Client: Which surface does this minibinder cover on Pyocin activator protein PrtN, from Pseudomonadota?

The target sequence is: MECTTLKTVFLLMAQYDARAVIPIEWVARDFFSHLTADNLVRKISAGAIALPLVRMEDSVRSAKGISLLDLAAYIDRRVEAARKECRQLTGQGGR

The starting binder is: SEEAVDKVYKEFAKVIEEFQKVNAKLEKTNFKLFIKAIKLQNKIFKKMAKIYKKAIEAKSEKEAKKVAKEAKKLAKKAIKKLKKLAAKN

Here is the predicted structure of the unmutated complex.
């Protein structure tokens, strides 16, 4: 698990030039292309998407982003859920 | 090489855990230090990416061991810097 998580971290570092916090607009563009950045923020704030929202300033009007590490973990959780569903549909059993 | 990559992952997992600890603590308690931590993490990420590339490209056991040593050295330095920064909180 940690090894798989680190692979995702390194892939995101390559994509985002090693930025520790990724602008919310880029996350929407690249991973939630069916949502606007505003829609993504609303879904995160409502708890519908399990990603912590980072404010870059101590203000409600602050630019918002997603930690690269939290995005990597989120991606890995979604992939693991998809793998589990695939195994259940094909009858291969748990792993 | 796969062996080199596995050894690098082992060392860098320790760094990632420290990133998570520092980020969680400082974001809640000291926003100005949190921003400094993000900048430090950017620098560390760039160094980690360079070593990861060397690990992929390593073609001999000698090269793999050299890259693993570099990863261990970077991981120790990175964790020390992160803990020192967090201690200013």
């Amino acid at each position: 698990m940690e090894c798989t998580t680190l692979k995702t971290v390194f892939l995101l570092m390559a994509q985002y030039d090693a930025r520790a916090v990724i602008p919310i607009e880029w996350v929407a563009r690249d991973f939630f292309s069916h949502l606007t950045a505003d829609n993504l923020v609303r879904k995160i704030s409502a708890g519908a998407i399990a990603l912590p929202l980072v404010r870059m300033e101590d203000s409600v009007r602050s630019a918002k982003g997603i930690s690269l590490l939290d995005l990597a973990a989120y991606i890995d959780r979604r992939v693991e859920a998809a793998r589990k569903e695939c195994r259940q549909l094909t009858g291969q059993g748990g792993r | 090489s796969e062996e080199a990559v596995d050894k690098v992952y082992k060392e860098f997992a320790k760094v990632i855990e420290e990133f998570q600890k520092v980020n969680a603590k400082l974001e809640k308690t000291n926003f100005k230090l949190f921003i400094k931590a993000i900048k430090l993490q950017n620098k560390i990420f760039k160094k980690m990416a360079k070593i990861y590339k060397k690990a992929i490209e390593a073609k001999s056991e000698k090269e793999a061991k050299k890259v693993a040593k570099e990863a261990k050295k970077l991981a120790k330095k990175a964790i020390k810097k992160l803990k020192k920064l967090a201690a200013k909180n």

Consultant: Two binder helices cover a largely hydrophobic surface. The first lies against the target's L6, F10 and L69, while the second also reaches the target's loops around A20 and M56. All structures and effects here are computed, with outcomes based on a predicted score for the interface, and no experiment confirms them. We compare each design with the reference, the best so far, which is initially the starting binder.

Client: What does Q41→E do in the binder's second helix, where the glutamine grazes the target's A20?

Consultant: It is predicted to be harmless. Glutamate makes the same light contact, so this spot seems to accept a charge on a side chain of similar size. With no gain, the reference stays.

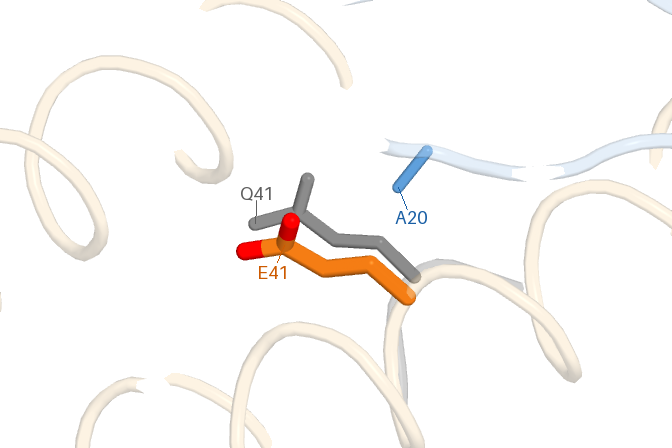
Q41→E beside the target's A20, with the old side chain in gray, the new one in orange and target residues in blue. Dashes in these pictures mark polar contacts in a single prediction; only those that persist from model to model count as bonds in the text.

Client: And E27→N, in a binder loop that brushes the target's L53 and V54?

Consultant: The design scores about level with the reference. The shorter asparagine has no lasting contact with the target, which suggests that the glutamate contributes little.

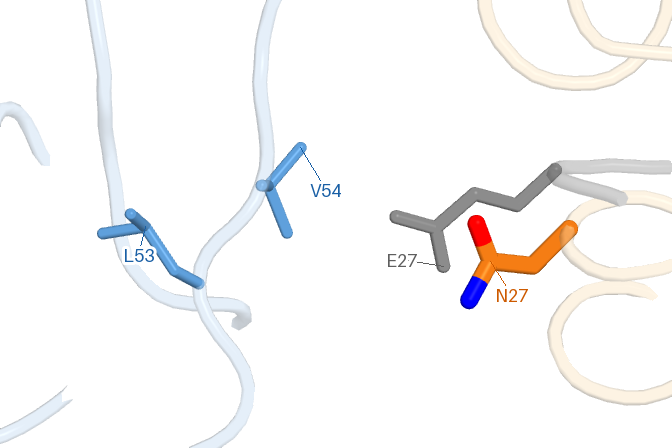
E27→N with the target's L53 and V54.

Client: In the binder's first helix, I16 rests against the target's L6 and L69. What about I16→S?

Consultant: The modelled interaction is essentially unchanged. Serine only skims the target's L69, while the binder's I35 picks up the target's M56. Either that compensates, or isoleucine adds little here.

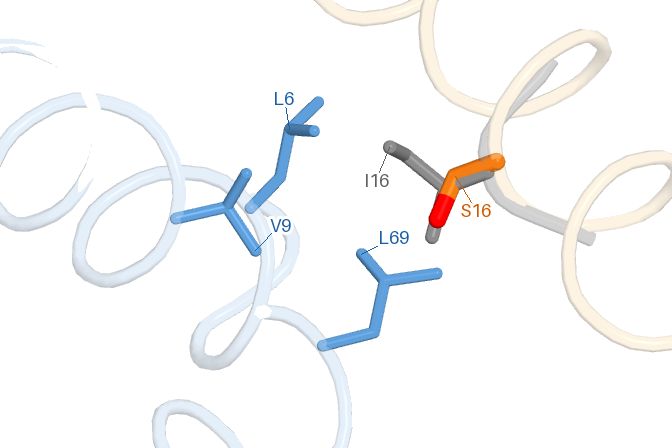
I16→S with the target's L6, V9 and L69.

Client: The binder's F12 lies against the target's F10. How does F12→N fare?

Consultant: It is predicted to impair binding. The model cannot place this binder reliably, so its contacts are uncertain. A small polar amide is probably a poor substitute for an aromatic ring against the target's phenylalanine.

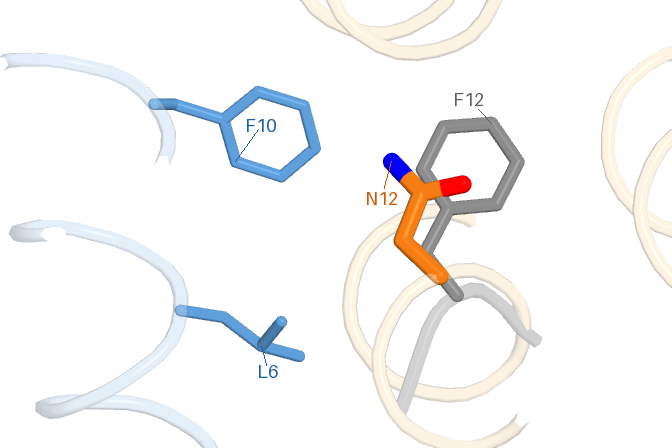
F12→N laid onto the reference pose, with the target's L6 and F10.

Client: What happens with E17→R, where the binder's glutamate has no consistent target contact?

Consultant: The score hardly moves. Arginine just reaches the target's M1, and reversing the charge seems to matter little at this edge of the interface.

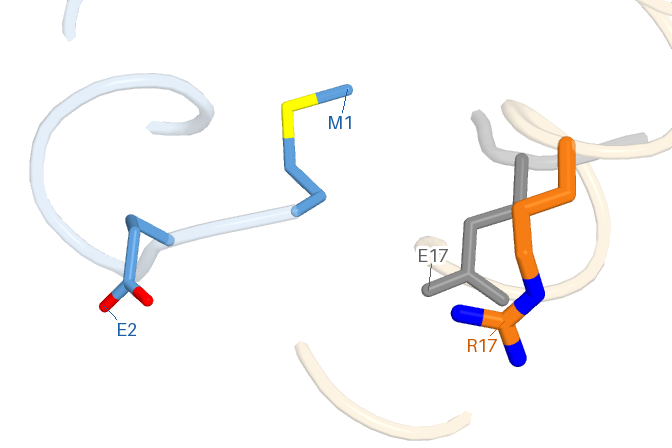
E17→R with the target's M1 and E2.

Client: How about I38→V? That binder isoleucine sits against the target's A20 and V21.

Consultant: It is predicted to be neutral. Valine keeps the target's V21 but loses A20, and the binder's I16 slips off the target's L6. A slightly smaller branched hydrophobe appears sufficient.

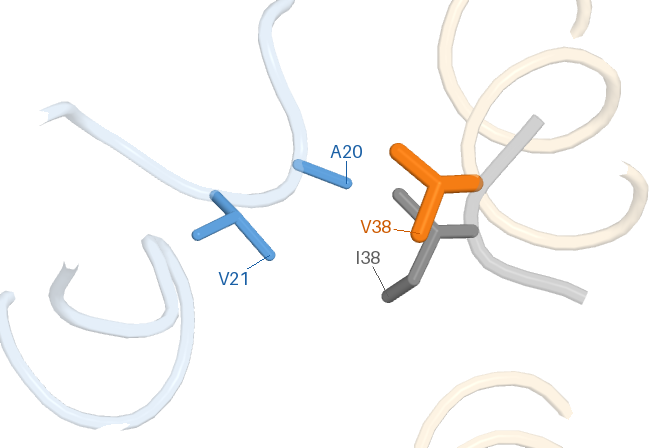
I38→V with the target's A20 and V21.

Client: The binder's F45 nestles among the target's M13, A18, A20 and L69. What comes of F45→M?

Consultant: It scores close to the reference, which we keep. The pose is uncertain, though, so I cannot say how methionine fits in this design.

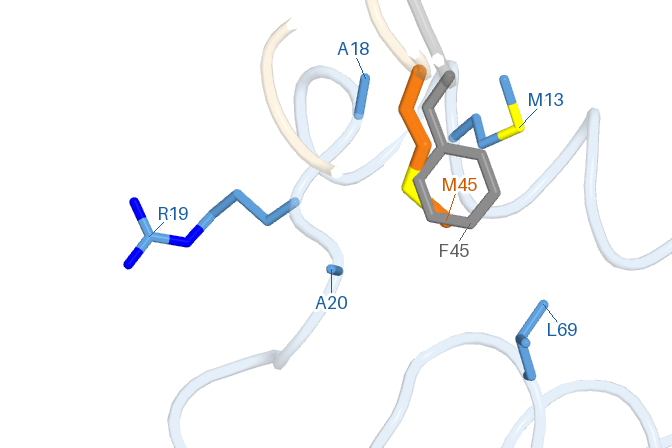
F45→M with the target's M13, A18, R19, A20 and L69.

Client: And K46→W, where the binder's lysine leans on the target's A18?

Consultant: The modelled interaction gets weaker, and no dependable pose emerges. A rigid, bulky ring may be harder to accommodate beside this target loop than a flexible lysine.

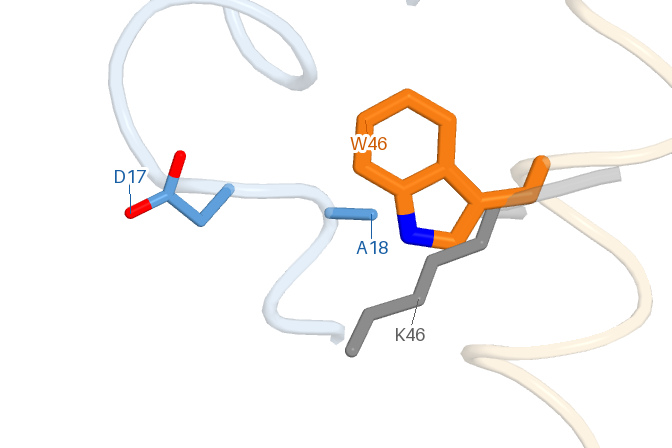
K46→W with the target's D17 and A18.

Client: The binder's N42 hydrogen-bonds to the backbone of the target's A20. What does N42→Y do?

Consultant: That replacement is predicted to be harmful, and the binder's placement becomes doubtful. Tyrosine is probably too long to reproduce asparagine's close fit against the backbone.

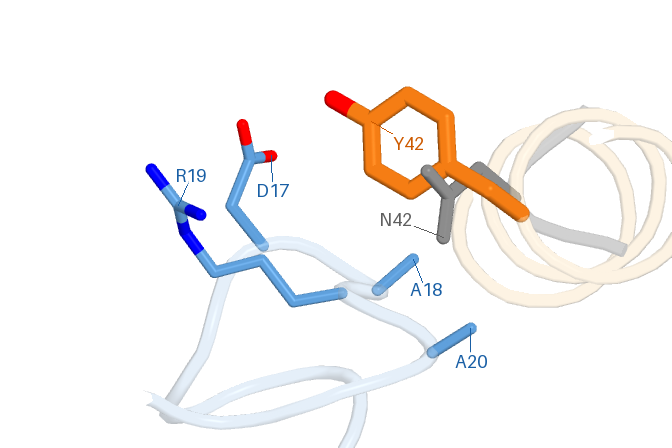
N42→Y with the target's D17, A18, R19 and A20.

Client: What about Q20→D, at a binder position in light contact with the target's L69?

Consultant: It makes no real difference to the score. Aspartate touches that leucine just as lightly, so little seems to depend on this contact.

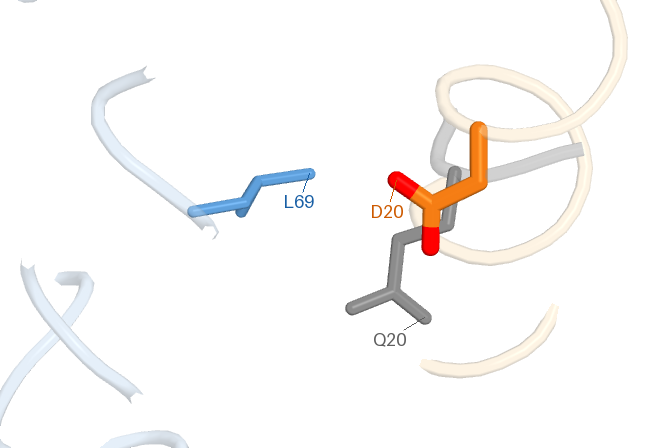
Q20→D with the target's L69.

Client: Back at the binder's I16, against the target's L6 and L69, how does I16→F fare?

Consultant: The modelled interaction gets stronger, and this design becomes the reference. Phenylalanine keeps the target's L6 and L69 and adds M1, V9 and F10. The binder's A13 gains the target's L6 and its I35 gains M56, while its I38 loses A20. The ring probably fills a hydrophobic space that neither isoleucine nor serine can span, which would explain why those two score alike.

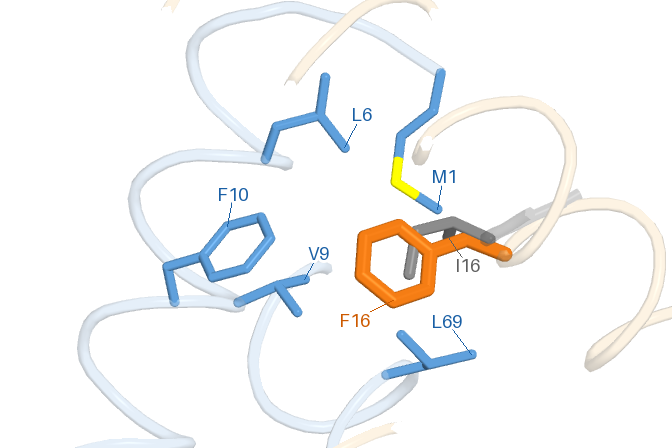
I16→F with the target's M1, L6, V9, F10 and L69.

Client: With F16 in place, what does N42→T do, given the asparagine's hydrogen bond to the target's A20 backbone?

Consultant: The design is inferior by the score. Threonine still makes that bond, although the binder's I35 loses the target's M56. The bond alone is evidently not enough; asparagine's shape may matter, and threonine's branching generally suits helices poorly.

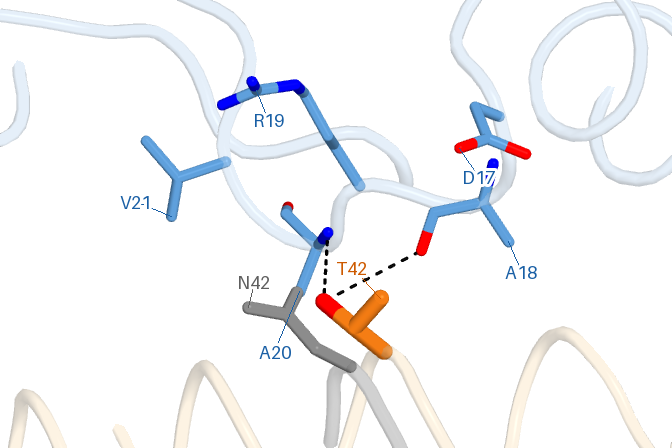
N42→T with the target's D17, A18, R19, A20 and V21.

Client: The binder's F31 now lies along the target's R55, M56, E57 and D58. What about F31→M?

Consultant: It scores below the reference. Methionine only brushes the target's R55, M56 and D58, though the binder's I38 regains the target's A20. A thin, flexible chain probably covers this loop less well than a flat ring.

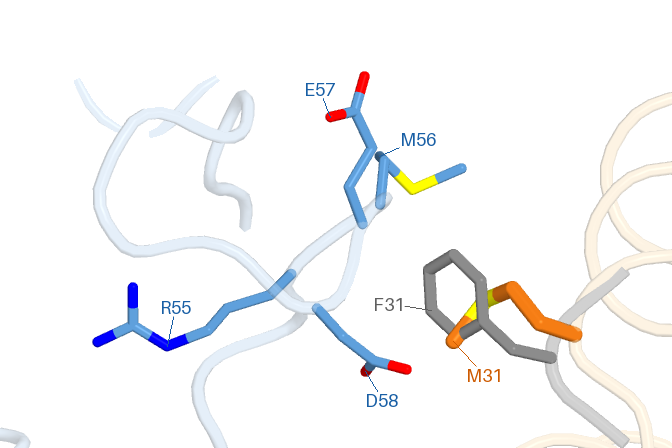
F31→M with the target's R55, M56, E57 and D58.

Client: And F31→L, replacing that same ring along the target loop?

Consultant: This is also predicted to impair binding. Leucine holds only the target's M56, and the binder's F45 loses the target's L69. Together, these designs suggest that the loop calls for a broad surface as well as hydrophobicity.

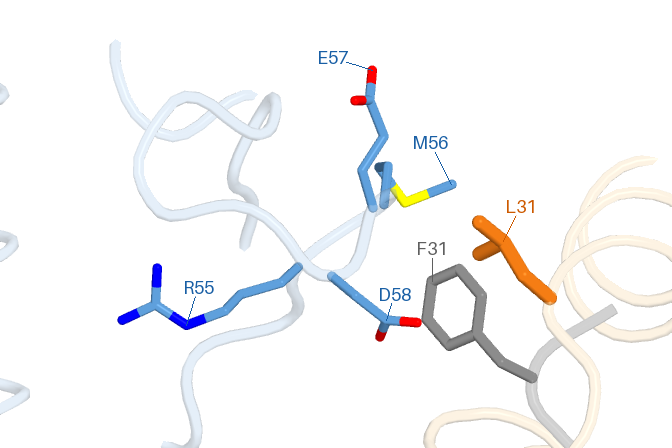
F31→L with the target's R55, M56, E57 and D58.

Client: The binder's I35 rests on the target's M56. How does I35→Q compare?

Consultant: It comes out about even, so I35 stays. Glutamine hydrogen-bonds to the backbone of that methionine, and the binder's Q20 settles against the target's L69. The polar contact may roughly repay the lost hydrophobic one.

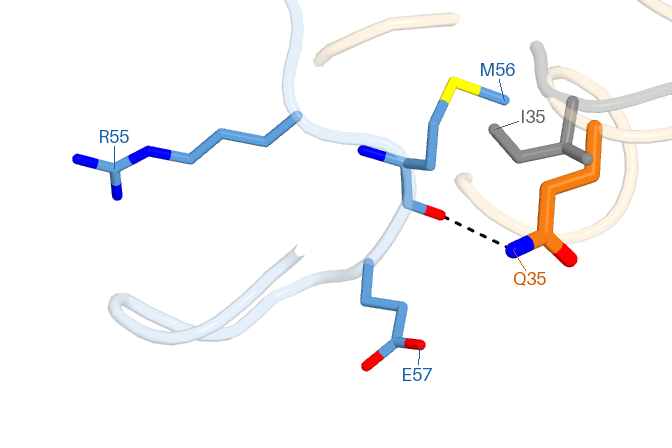
I35→Q with the target's R55, M56 and E57.

Client: What does F45→M do in the present reference, where the ring meets the target's M13, A18, A20 and L69?

Consultant: Here it is predicted to be helpful, and we carry it forward. Methionine keeps the target's M13, A18 and A20 and trades L69 for R19, while the binder's F31 loses the target's D58. The same replacement is neutral in the starting binder, so context matters. Perhaps, with F16 covering the target's L69, a flexible chain is free to follow the loop.

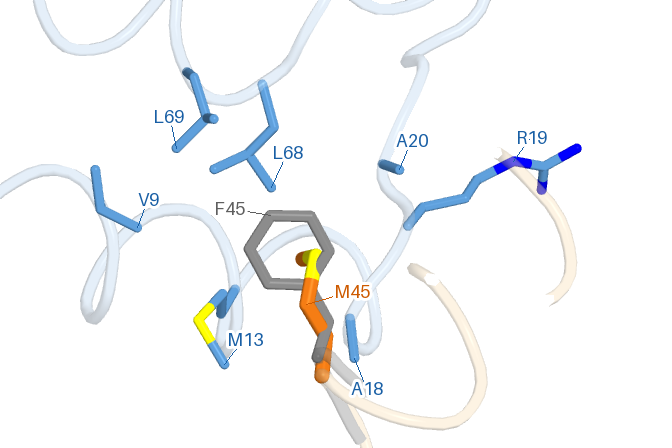
F45→M with the target's V9, M13, A18, R19, A20, L68 and L69.

Client: And Q41→Y, where the binder's glutamine only grazes the target's A20?

Consultant: The modelled interaction gets much weaker, with no trustworthy pose. Since glutamate is tolerated in the starting binder, bulk is a plausible cause. A residue with little contact may still have little room to grow.

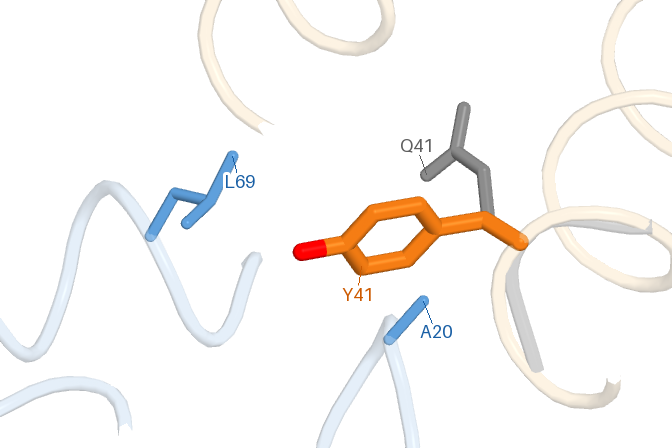
Q41→Y laid onto the reference pose, with the target's A20 and L69.

Client: What comes of I35→K, replacing the binder isoleucine that rests on the target's M56?

Consultant: It is predicted to improve binding and gives a new reference. Lysine keeps the target's M56 and forms a salt bridge with its E57. The binder's F34 and I38 also gain the target's M56, and its F31 swaps the target's R55 for D58. Lysine probably suits this spot because its hydrocarbon stem covers the methionine while its tip offers a charge that isoleucine and glutamine lack.

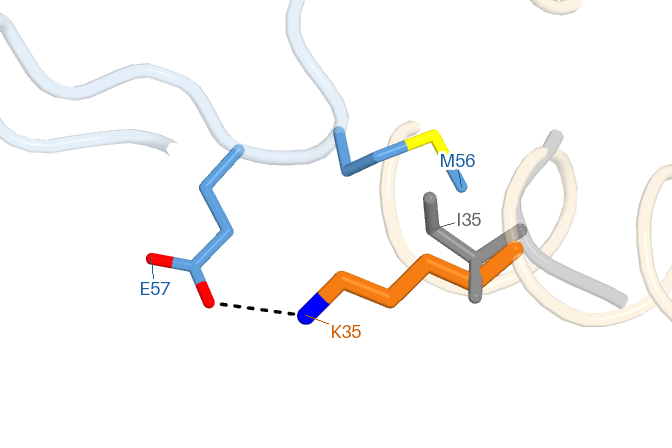
I35→K with the target's M56 and E57.

Client: With F16, K35 and M45 together, how does N42→T fare, replacing the asparagine bonded to the target's A20 backbone?

Consultant: It scores far below the reference. The hydrogen bond again survives, and the binder's K46 gains the target's A18, but its A13 loses the target's L6 and its F16 loses M13. Threonine may seat the binder slightly differently, although these contacts do not fully explain so large a drop.

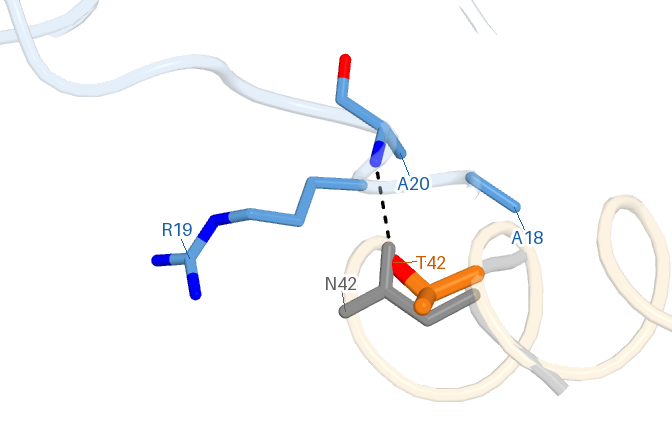
N42→T with the target's A18, R19 and A20.

Client: Which design is best overall?

Consultant: The one combining I16→F, F45→M and I35→K. It scores far above the starting binder, and its interface is predicted with confidence.

Its sequence is: SEEAVDKVYKEFAKVFEEFQKVNAKLEKTNFKLFKKAIKLQNKIMKKMAKIYKKAIEAKSEKEAKKVAKEAKKLAKKAIKKLKKLAAKN

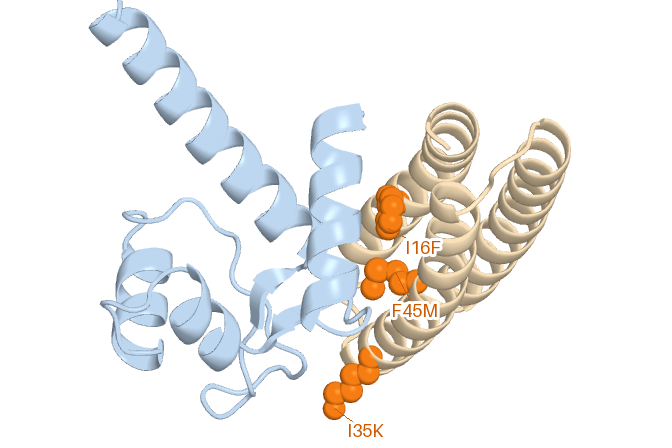
The whole final complex, with the target in pale blue, the binder in pale orange and the side chains that differ from the start as orange spheres.

Client: So what does this target want from a binder?

Consultant: The predictions favor aromatic residues in the binder's first helix: F12 against the target's F10, and F16 across the hydrophobic patch around the target's L6, V9 and L69. In the second helix, they favor a broad ring at 31 along the target's R55 to D58 loop, and lysine at 35 to cover the target's M56 and pair with E57. They also favor asparagine at 42 for the target's A20 backbone and, with F16 present, methionine at 45 beside the target's M13 and A18. Binder position 38 accepts isoleucine or valine, and positions 17, 20 and 27 tolerate the polar alternatives tried.

The predictions argue against giving up the binder's rings at 12 or 31, putting bulky aromatics at 41, 42 or 46, and using threonine at 42, even though it keeps the hydrogen bond.